User: The target is a DUF3630 family protein from Pseudoalteromonas: MRKVVLSSTTLNLDEPEFQCSLTDELWHDGYEYVMMLDDAPILQRFWKHQYGLEAENPIQVSMLNQLTEELDKCIACYPMNKSLVAFSLEFKSLINKAVSYNCSLQIIAQ

The starting antibody Fv is: VH: QVQLQQSGPRLVRPSQTLSLTCAISGDSSSSNPRIYSWIRQSPSRGLEWLGRTFFNNNGDNDYAVSVKSRITVNPDTSRNQFTLQLNSVTPEDTALYYCARTQVVGRASYFAYWGQGTLVTVSS VL: QSALTQPASVSGSPGQSITISCTGTSSEVRRLMRVSWYQQHPDKAPKVLLYDDSKRPSGVSSRFSGSKSGNTASLTISGLQAEDQADYHCSSRASPDILVFGGGTKLTVL

Structure prediction before any mutation:
Amino acid sequence: MRKVVLSSTTLNLDEPEFQCSLTDELWHDGYEYVMMLDDAPILQRFWKHQYGLEAENPIQVSMLNQLTEELDKCIACYPMNKSLVAFSLEFKSLINKAVSYNCSLQIIAQ
Amino acid sequence: QVQLQQSGPRLVRPSQTLSLTCAISGDSSSSNPRIYSWIRQSPSRGLEWLGRTFFNNNGDNDYAVSVKSRITVNPDTSRNQFTLQLNSVTPEDTALYYCARTQVVGRASYFAYWGQGTLVTVSS
Amino acid sequence: QSALTQPASVSGSPGQSITISCTGTSSEVRRLMRVSWYQQHPDKAPKVLLYDDSKRPSGVSSRFSGSKSGNTASLTISGLQAEDQADYHCSSRASPDILVFGGGTKLTVL
Repeated sequence: MRKVVLSSTTLNLDEPEFQCSLTDELWHDGYEYVMMLDDAPILQRFWKHQYGLEAENPIQVSMLNQLTEELDKCIACYPMNKSLVAFSLEFKSLINKAVSYNCSLQIIAQ
Repeated sequence: QVQLQQSGPRLVRPSQTLSLTCAISGDSSSSNPRIYSWIRQSPSRGLEWLGRTFFNNNGDNDYAVSVKSRITVNPDTSRNQFTLQLNSVTPEDTALYYCARTQVVGRASYFAYWGQGTLVTVSS
Repeated sequence: QSALTQPASVSGSPGQSITISCTGTSSEVRRLMRVSWYQQHPDKAPKVLLYDDSKRPSGVSSRFSGSKSGNTASLTISGLQAEDQADYHCSSRASPDILVFGGGTKLTVL
């Protein structure tokens, strides 16, 4: 499971509104859908575990607008995959928080 | 209906590159992602998934760990086909090779359509 | 050898039921994920019997049923017929990007 949290030293990152999680089940079940998207490199790298503390590679503030567009594309292309849609909406909600606080996103493997 | 037709040489020398082609017909479903795999079969290892291509998706292929350093799967959307290249083959690469089309159904997937198989022998 | 362990052979008489097991036994397959079963007659390509552990594609006889408990999946064939004599293969995901097969089981109908 991968947890996405705001990168901040001043916020209480244990609050649910500052995190979201990709379950192992959705990581498996959503893989083909995400990998078939056109022009979705940030979301695809995220699904391949190419962001995170182990890689010293957060999702930068400059990537957040494009990641929002990729998540919107995912929702529009695959409305039948309800768990993928629900996660995409949660991730967008987290991104809105990150933009508000001008924070990057850290990814924690669990 | 989806049909997969395989072609390529049946005899390859050790250290050479094994190359196979899978021609696709009848696959126009917009509701199911076009994902194709190479799978091989031998008496000693049974069925072995080698890799897959996300057709119409640049550079996002997946490969089995055992062959990752030697394998390339290339989609060719203009010719409606995809290829397997396996470099530096040894006699242990002797197998019956299949191409296959993945059917994605909700949260699951399976190999719904298979090519006819190509027996490739690697020997001097 | 194979990431999924199957018995090498099983046998049964016409009209009987038999069960073929598939067990994840390596660190590579810690948990069976969305198991599929394939039937393969001599000199033929495999044909899917079950996917998502127990679901049958259209056109597959209800004599074929599947289950999963712990790290073991099972294919049950009821009312054995001569044409059921074939090889049977299980498959699972090892990770979203990696698929694995079992070693195969030869079914003989006596």

Numbering is sequential along each chain; H: and L: mark the heavy and light chains, and target residues have no prefix.

Advisor: All structures and outcomes here are a model's predictions, unverified by measurement.

User: The first trial is L:Met33Tyr in CDR-L1, where methionine rests against the target's His28. Is it likely to hurt the interaction?

Advisor: No, it is predicted to help, and it joins the baseline, the best design so far. Tyrosine keeps His28, lies against Asp29, and hydrogen-bonds to Asp29 and the Glu25 backbone. A ring tipped with a hydroxyl probably suits this polar stretch of helix better than methionine does.

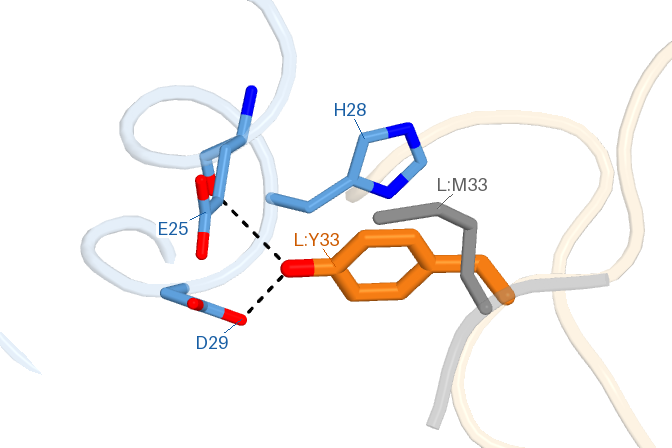
L:Met33Tyr beside Glu25, His28 and Asp29, with the old side chain gray, the new one orange and target residues blue. These views use one predicted model apiece and draw its polar contacts as dashes; the text follows the consensus of the predictions, so the two can differ.

User: H:Arg52 in CDR-H2 touches Tyr31 and forms a salt bridge with Glu32. Is H:Arg52Tyr expected to make a weaker binder?

Advisor: Yes, it is predicted to be far weaker. Tyrosine makes no lasting contact. H:Ser109 gains a hydrogen bond to Glu32, but L:Tyr33 loses its bond to Glu25 and L:Arg93 leaves His28. Removing the positive charge beside Glu32 likely contributes to the damage.

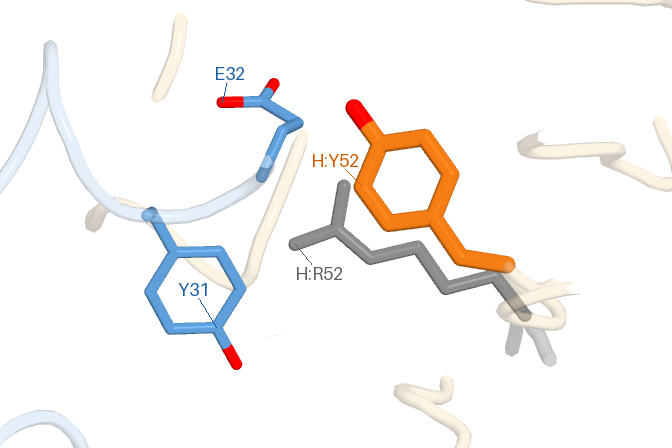
H:Arg52Tyr with the target's Tyr31 and Glu32.

User: H:Asp60 in CDR-H2 only grazes Lys48. How does H:Asp60Lys affect recognition?

Advisor: Predicted recognition is essentially the same, so the baseline stays. Lysine brushes Met35 and Gln44, and H:Asn56 gains a hydrogen bond to the Met36 backbone. The position seems too loosely engaged for its charge to matter much.

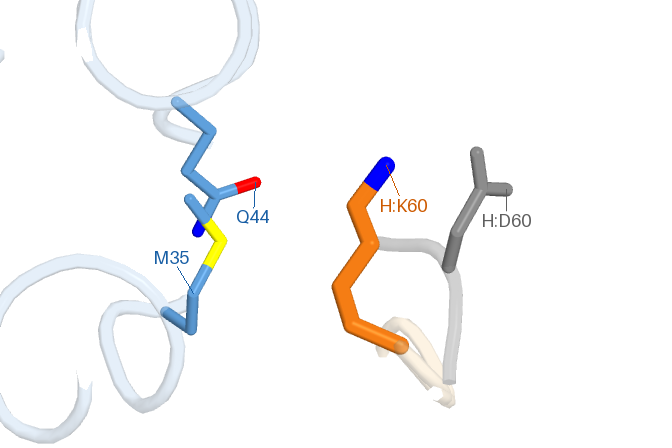
H:Asp60Lys near Met35 and Gln44, with the old binder laid onto the new pose.

User: L:Tyr33 engages Glu25, His28 and Asp29. Evaluate the effect of L:Tyr33Ser on predicted affinity.

Advisor: Predicted affinity decreases. Serine just reaches His28, and the hydrogen bonds disappear. A hydroxyl alone is apparently not enough without the ring to extend its reach and cover the helix.

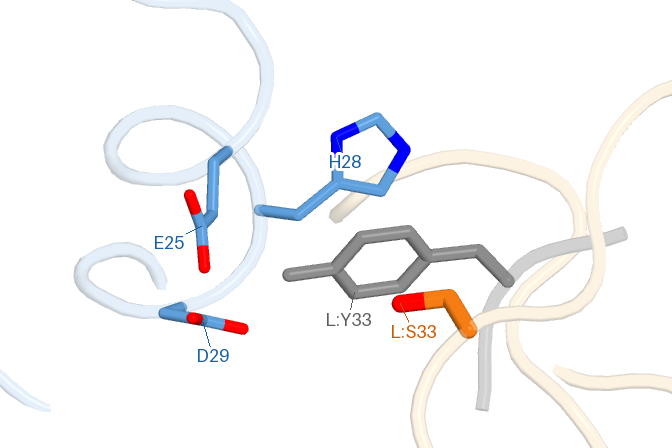
L:Tyr33Ser with Glu25, His28 and Asp29.

User: L:Asp97 in CDR-L3 sits against Tyr31. Is L:Asp97Asn expected to bind more tightly than the baseline?

Advisor: No, less tightly in the model. Asparagine still sits against Tyr31, so the contacts don't explain the drop. Since the shapes are similar, the lost negative charge may matter.

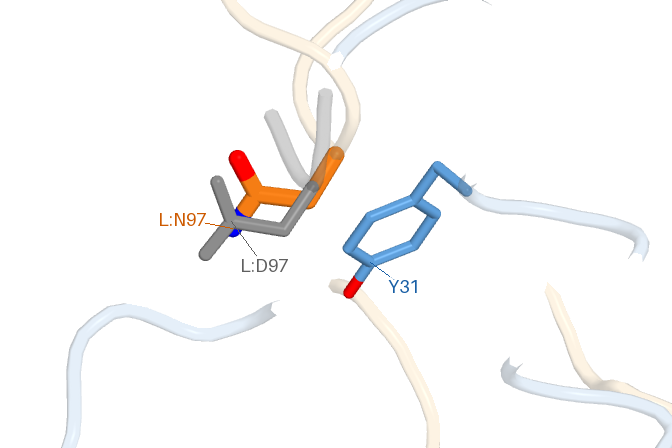
L:Asp97Asn next to the target's Tyr31.

User: H:Phe54 in CDR-H2 nestles among Tyr31, Glu32, Met35 and Met36. Is it fair to say that H:Phe54Tyr outperforms the baseline?

Advisor: No, it is predicted to underperform. The new ring and H:Arg52 both lose touch with Tyr31, although H:Asn58 gains a hydrogen bond to Asp38. The added hydroxyl may fit poorly in this largely hydrophobic patch.

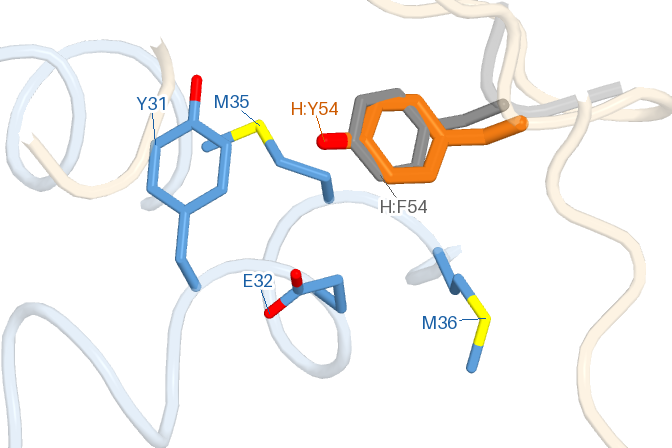
H:Phe54Tyr among Tyr31, Glu32, Met35 and Met36.

User: H:Arg52His again replaces the arginine that meets Tyr31 and pairs with Glu32. Is that likely to hurt?

Advisor: Yes, it is predicted to hurt. Histidine finds no stable contact, while H:Asp60 settles against Met35 and H:Ser109 hydrogen-bonds to Glu32. Like tyrosine, it presumably lacks the reach and dependable positive charge needed for the salt bridge.

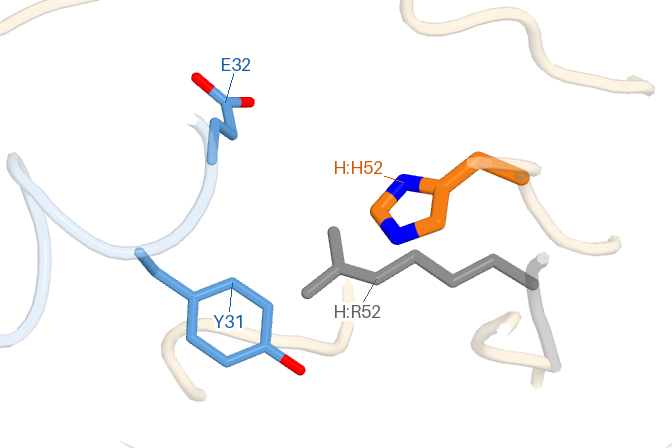
H:Arg52His beside Tyr31 and Glu32.

User: H:Asp60Glu lengthens the acid that grazes Lys48. Does the model make this a weaker binder?

Advisor: Not weaker, just equivalent in the prediction, so aspartate stays. Glutamate forms a salt bridge with Lys48, and H:Asn56 bonds to the Met36 backbone. A peripheral salt bridge may only repay the cost of shedding water, which fits this position's indifference to lysine.

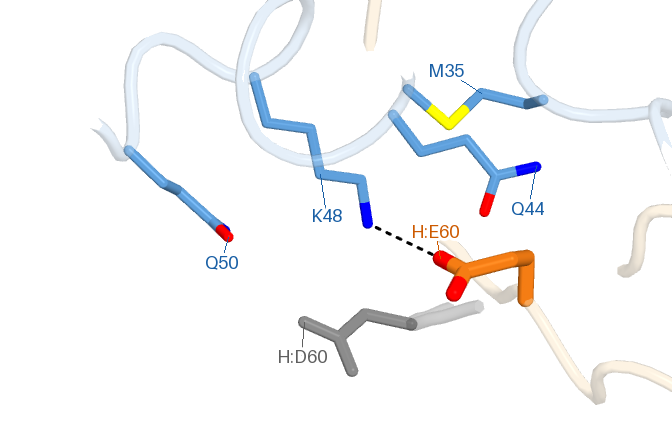
H:Asp60Glu with Met35, Gln44, Lys48 and Gln50.

User: L:Ser95 in CDR-L3 lightly touches Trp27 and His28. Could you explain how L:Ser95Ile affects recognition?

Advisor: Predicted recognition suffers. Isoleucine leans on Trp27, which by itself doesn't account for the loss. A bulky, branched residue may suit this loop less well than a small polar one.

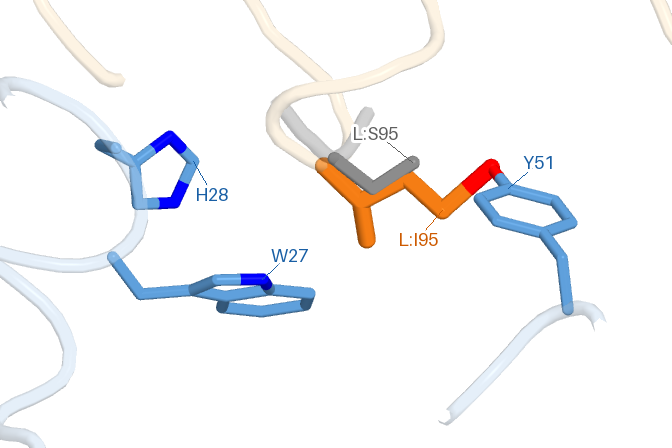
L:Ser95Ile near Trp27, His28 and Tyr51.

User: H:Val104 in CDR-H3 skims the target's Tyr33. Evaluate the effect of H:Val104Ala on computed affinity.

Advisor: There is no discernible effect on computed affinity, and valine stays. Alanine makes no consistent contact, H:Gly106 loses its backbone hydrogen bond to Tyr33, and H:Arg52 slips off Tyr31. These contacts seem to contribute little.

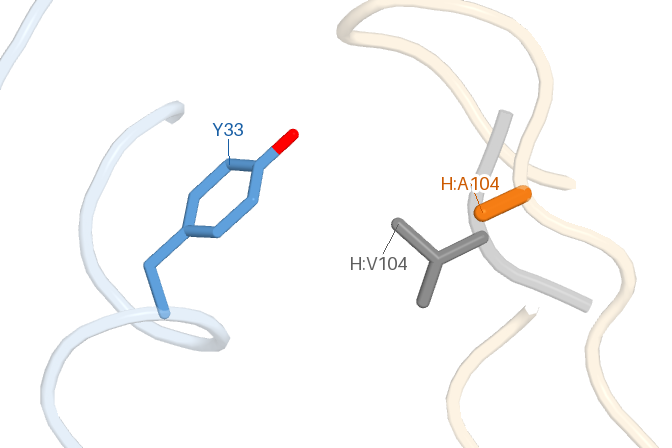
H:Val104Ala beside the target's Tyr33.

User: L:Arg34 in CDR-L1 lies against Asp29 and forms a salt bridge with it. Is L:Arg34Glu expected to bind more tightly than the baseline?

Advisor: No, about as tightly in the model, so arginine remains. Glutamate has no steady partner. The backbone bonds from L:Tyr33 to Glu25 and L:Arg93 to His28 go, as does the contact of H:Arg52 with Tyr31. New hydrogen bonds from H:Asn58 to Gln44 and L:Tyr33 to His28 may compensate.

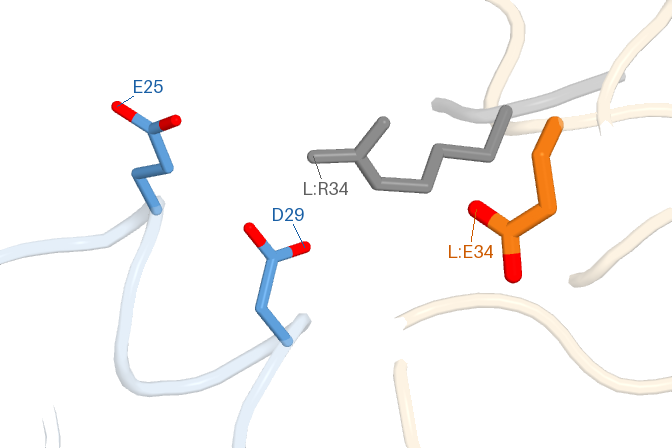
L:Arg34Glu with Glu25 and Asp29.

User: H:Phe55 in CDR-H2 has no persistent target contact. Would you say H:Phe55Trp outperforms the baseline?

Advisor: Yes, it is predicted to outperform it, and the edit is carried forward. Tryptophan only brushes Met36, too little to explain the gain. The larger ring might help support the loop.

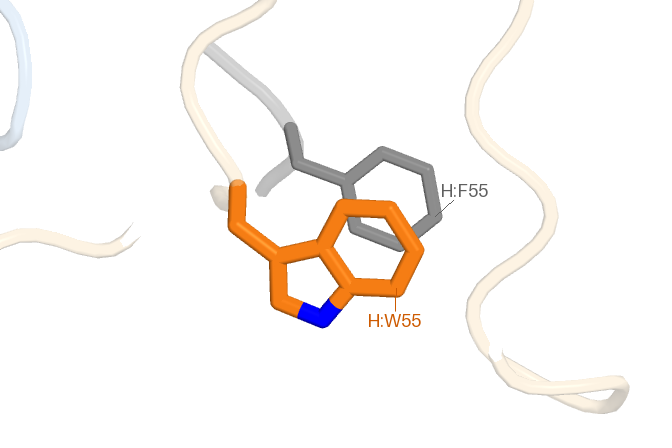
H:Phe55Trp, with no target residue near enough to be drawn.

User: H:Phe54Met replaces the ring that meets Tyr31, Glu32, Met35 and Met36. Is it likely to hurt the interaction?

Advisor: Yes, the prediction is that it hurts. Methionine keeps Tyr31 and Met35 but loses Glu32 and Met36. As with tyrosine, incomplete coverage of the patch is a plausible cause.

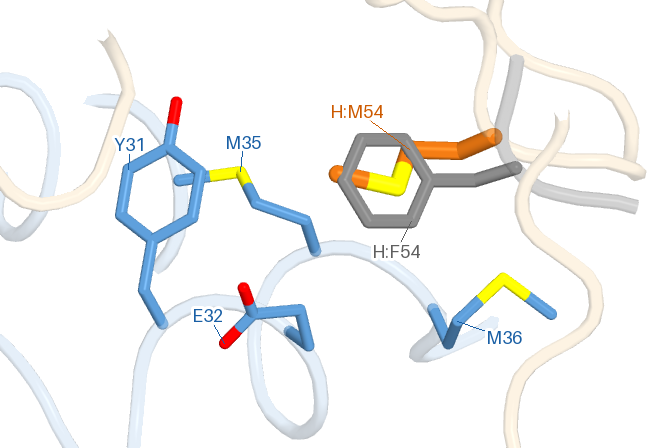
H:Phe54Met among Tyr31, Glu32, Met35 and Met36.

User: H:Ile35 in CDR-H1 rests on Glu32 and Met36. Is H:Ile35Thr predicted to be a weaker binder?

Advisor: Not weaker; it is modelled as equivalent, and isoleucine stays. Threonine loses those contacts, and H:Val104 and H:Gly106 let go of the target's Tyr33. However, H:Asn32 hydrogen-bonds to that tyrosine, while H:Pro33 and H:Arg52 close against Glu32, perhaps offsetting the losses.

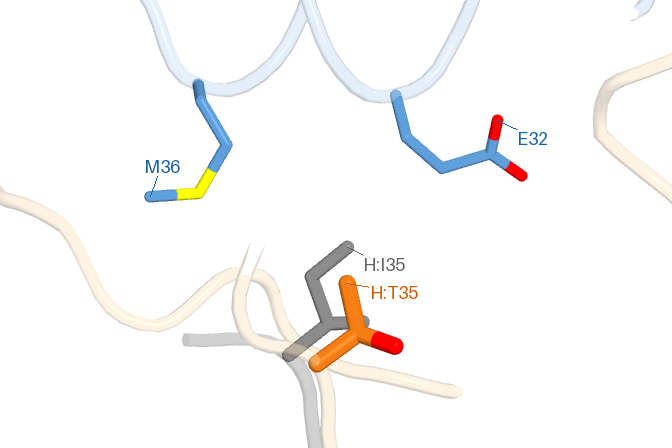
H:Ile35Thr near Glu32 and Met36.

User: H:Pro33 in CDR-H1 contacts the target's Tyr33 and Met36. What does H:Pro33Phe do to recognition?

Advisor: Predicted recognition improves, and the edit joins the baseline. Phenylalanine keeps those partners and also reaches Tyr78, probably burying more of this hydrophobic, aromatic surface than proline can.

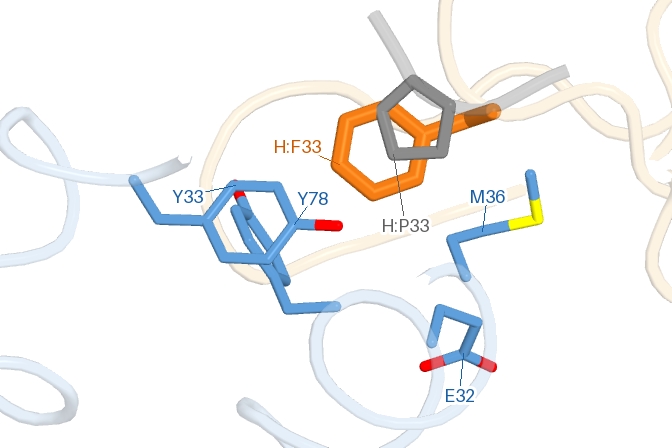
H:Pro33Phe with the target's Glu32, Tyr33, Met36 and Tyr78.

User: Which design is best overall?

Advisor: L:Met33Tyr/H:Phe55Trp/H:Pro33Phe is predicted to be far better than the start, and its interface is modelled with confidence. Its sequence is: VH: QVQLQQSGPRLVRPSQTLSLTCAISGDSSSSNFRIYSWIRQSPSRGLEWLGRTFWNNNGDNDYAVSVKSRITVNPDTSRNQFTLQLNSVTPEDTALYYCARTQVVGRASYFAYWGQGTLVTVSS VL: QSALTQPASVSGSPGQSITISCTGTSSEVRRLYRVSWYQQHPDKAPKVLLYDDSKRPSGVSSRFSGSKSGNTASLTISGLQAEDQADYHCSSRASPDILVFGGGTKLTVL

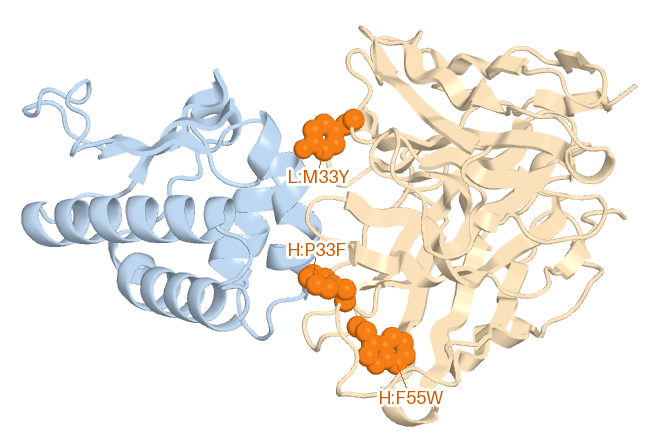
The final complex, with the target pale blue, the binder pale orange and side chains that differ from the start as orange spheres.

User: What does this target want from a binder?

Advisor: The predictions favor aromatic residues matched to their surroundings: tyrosine at L:33 for the polar Glu25, His28 and Asp29, phenylalanine at H:54 for the patch from Tyr31 to Met36, and phenylalanine at H:33 to reach Tyr78. They also favor arginine at H:52 to pair with Glu32 and, for less clear reasons, tryptophan at H:55. H:Arg107 and L:Arg93 form salt bridges with Glu25 and Glu32 respectively, though no trial tests them.

H:35, H:60, H:104 and L:34 tolerate the edits tried without benefiting. The predictions argue against swapping H:Arg52 for a ring, shrinking L:Tyr33, giving H:Phe54 a hydroxyl or a flexible chain, neutralizing L:Asp97, or putting a bulky branched residue at L:95.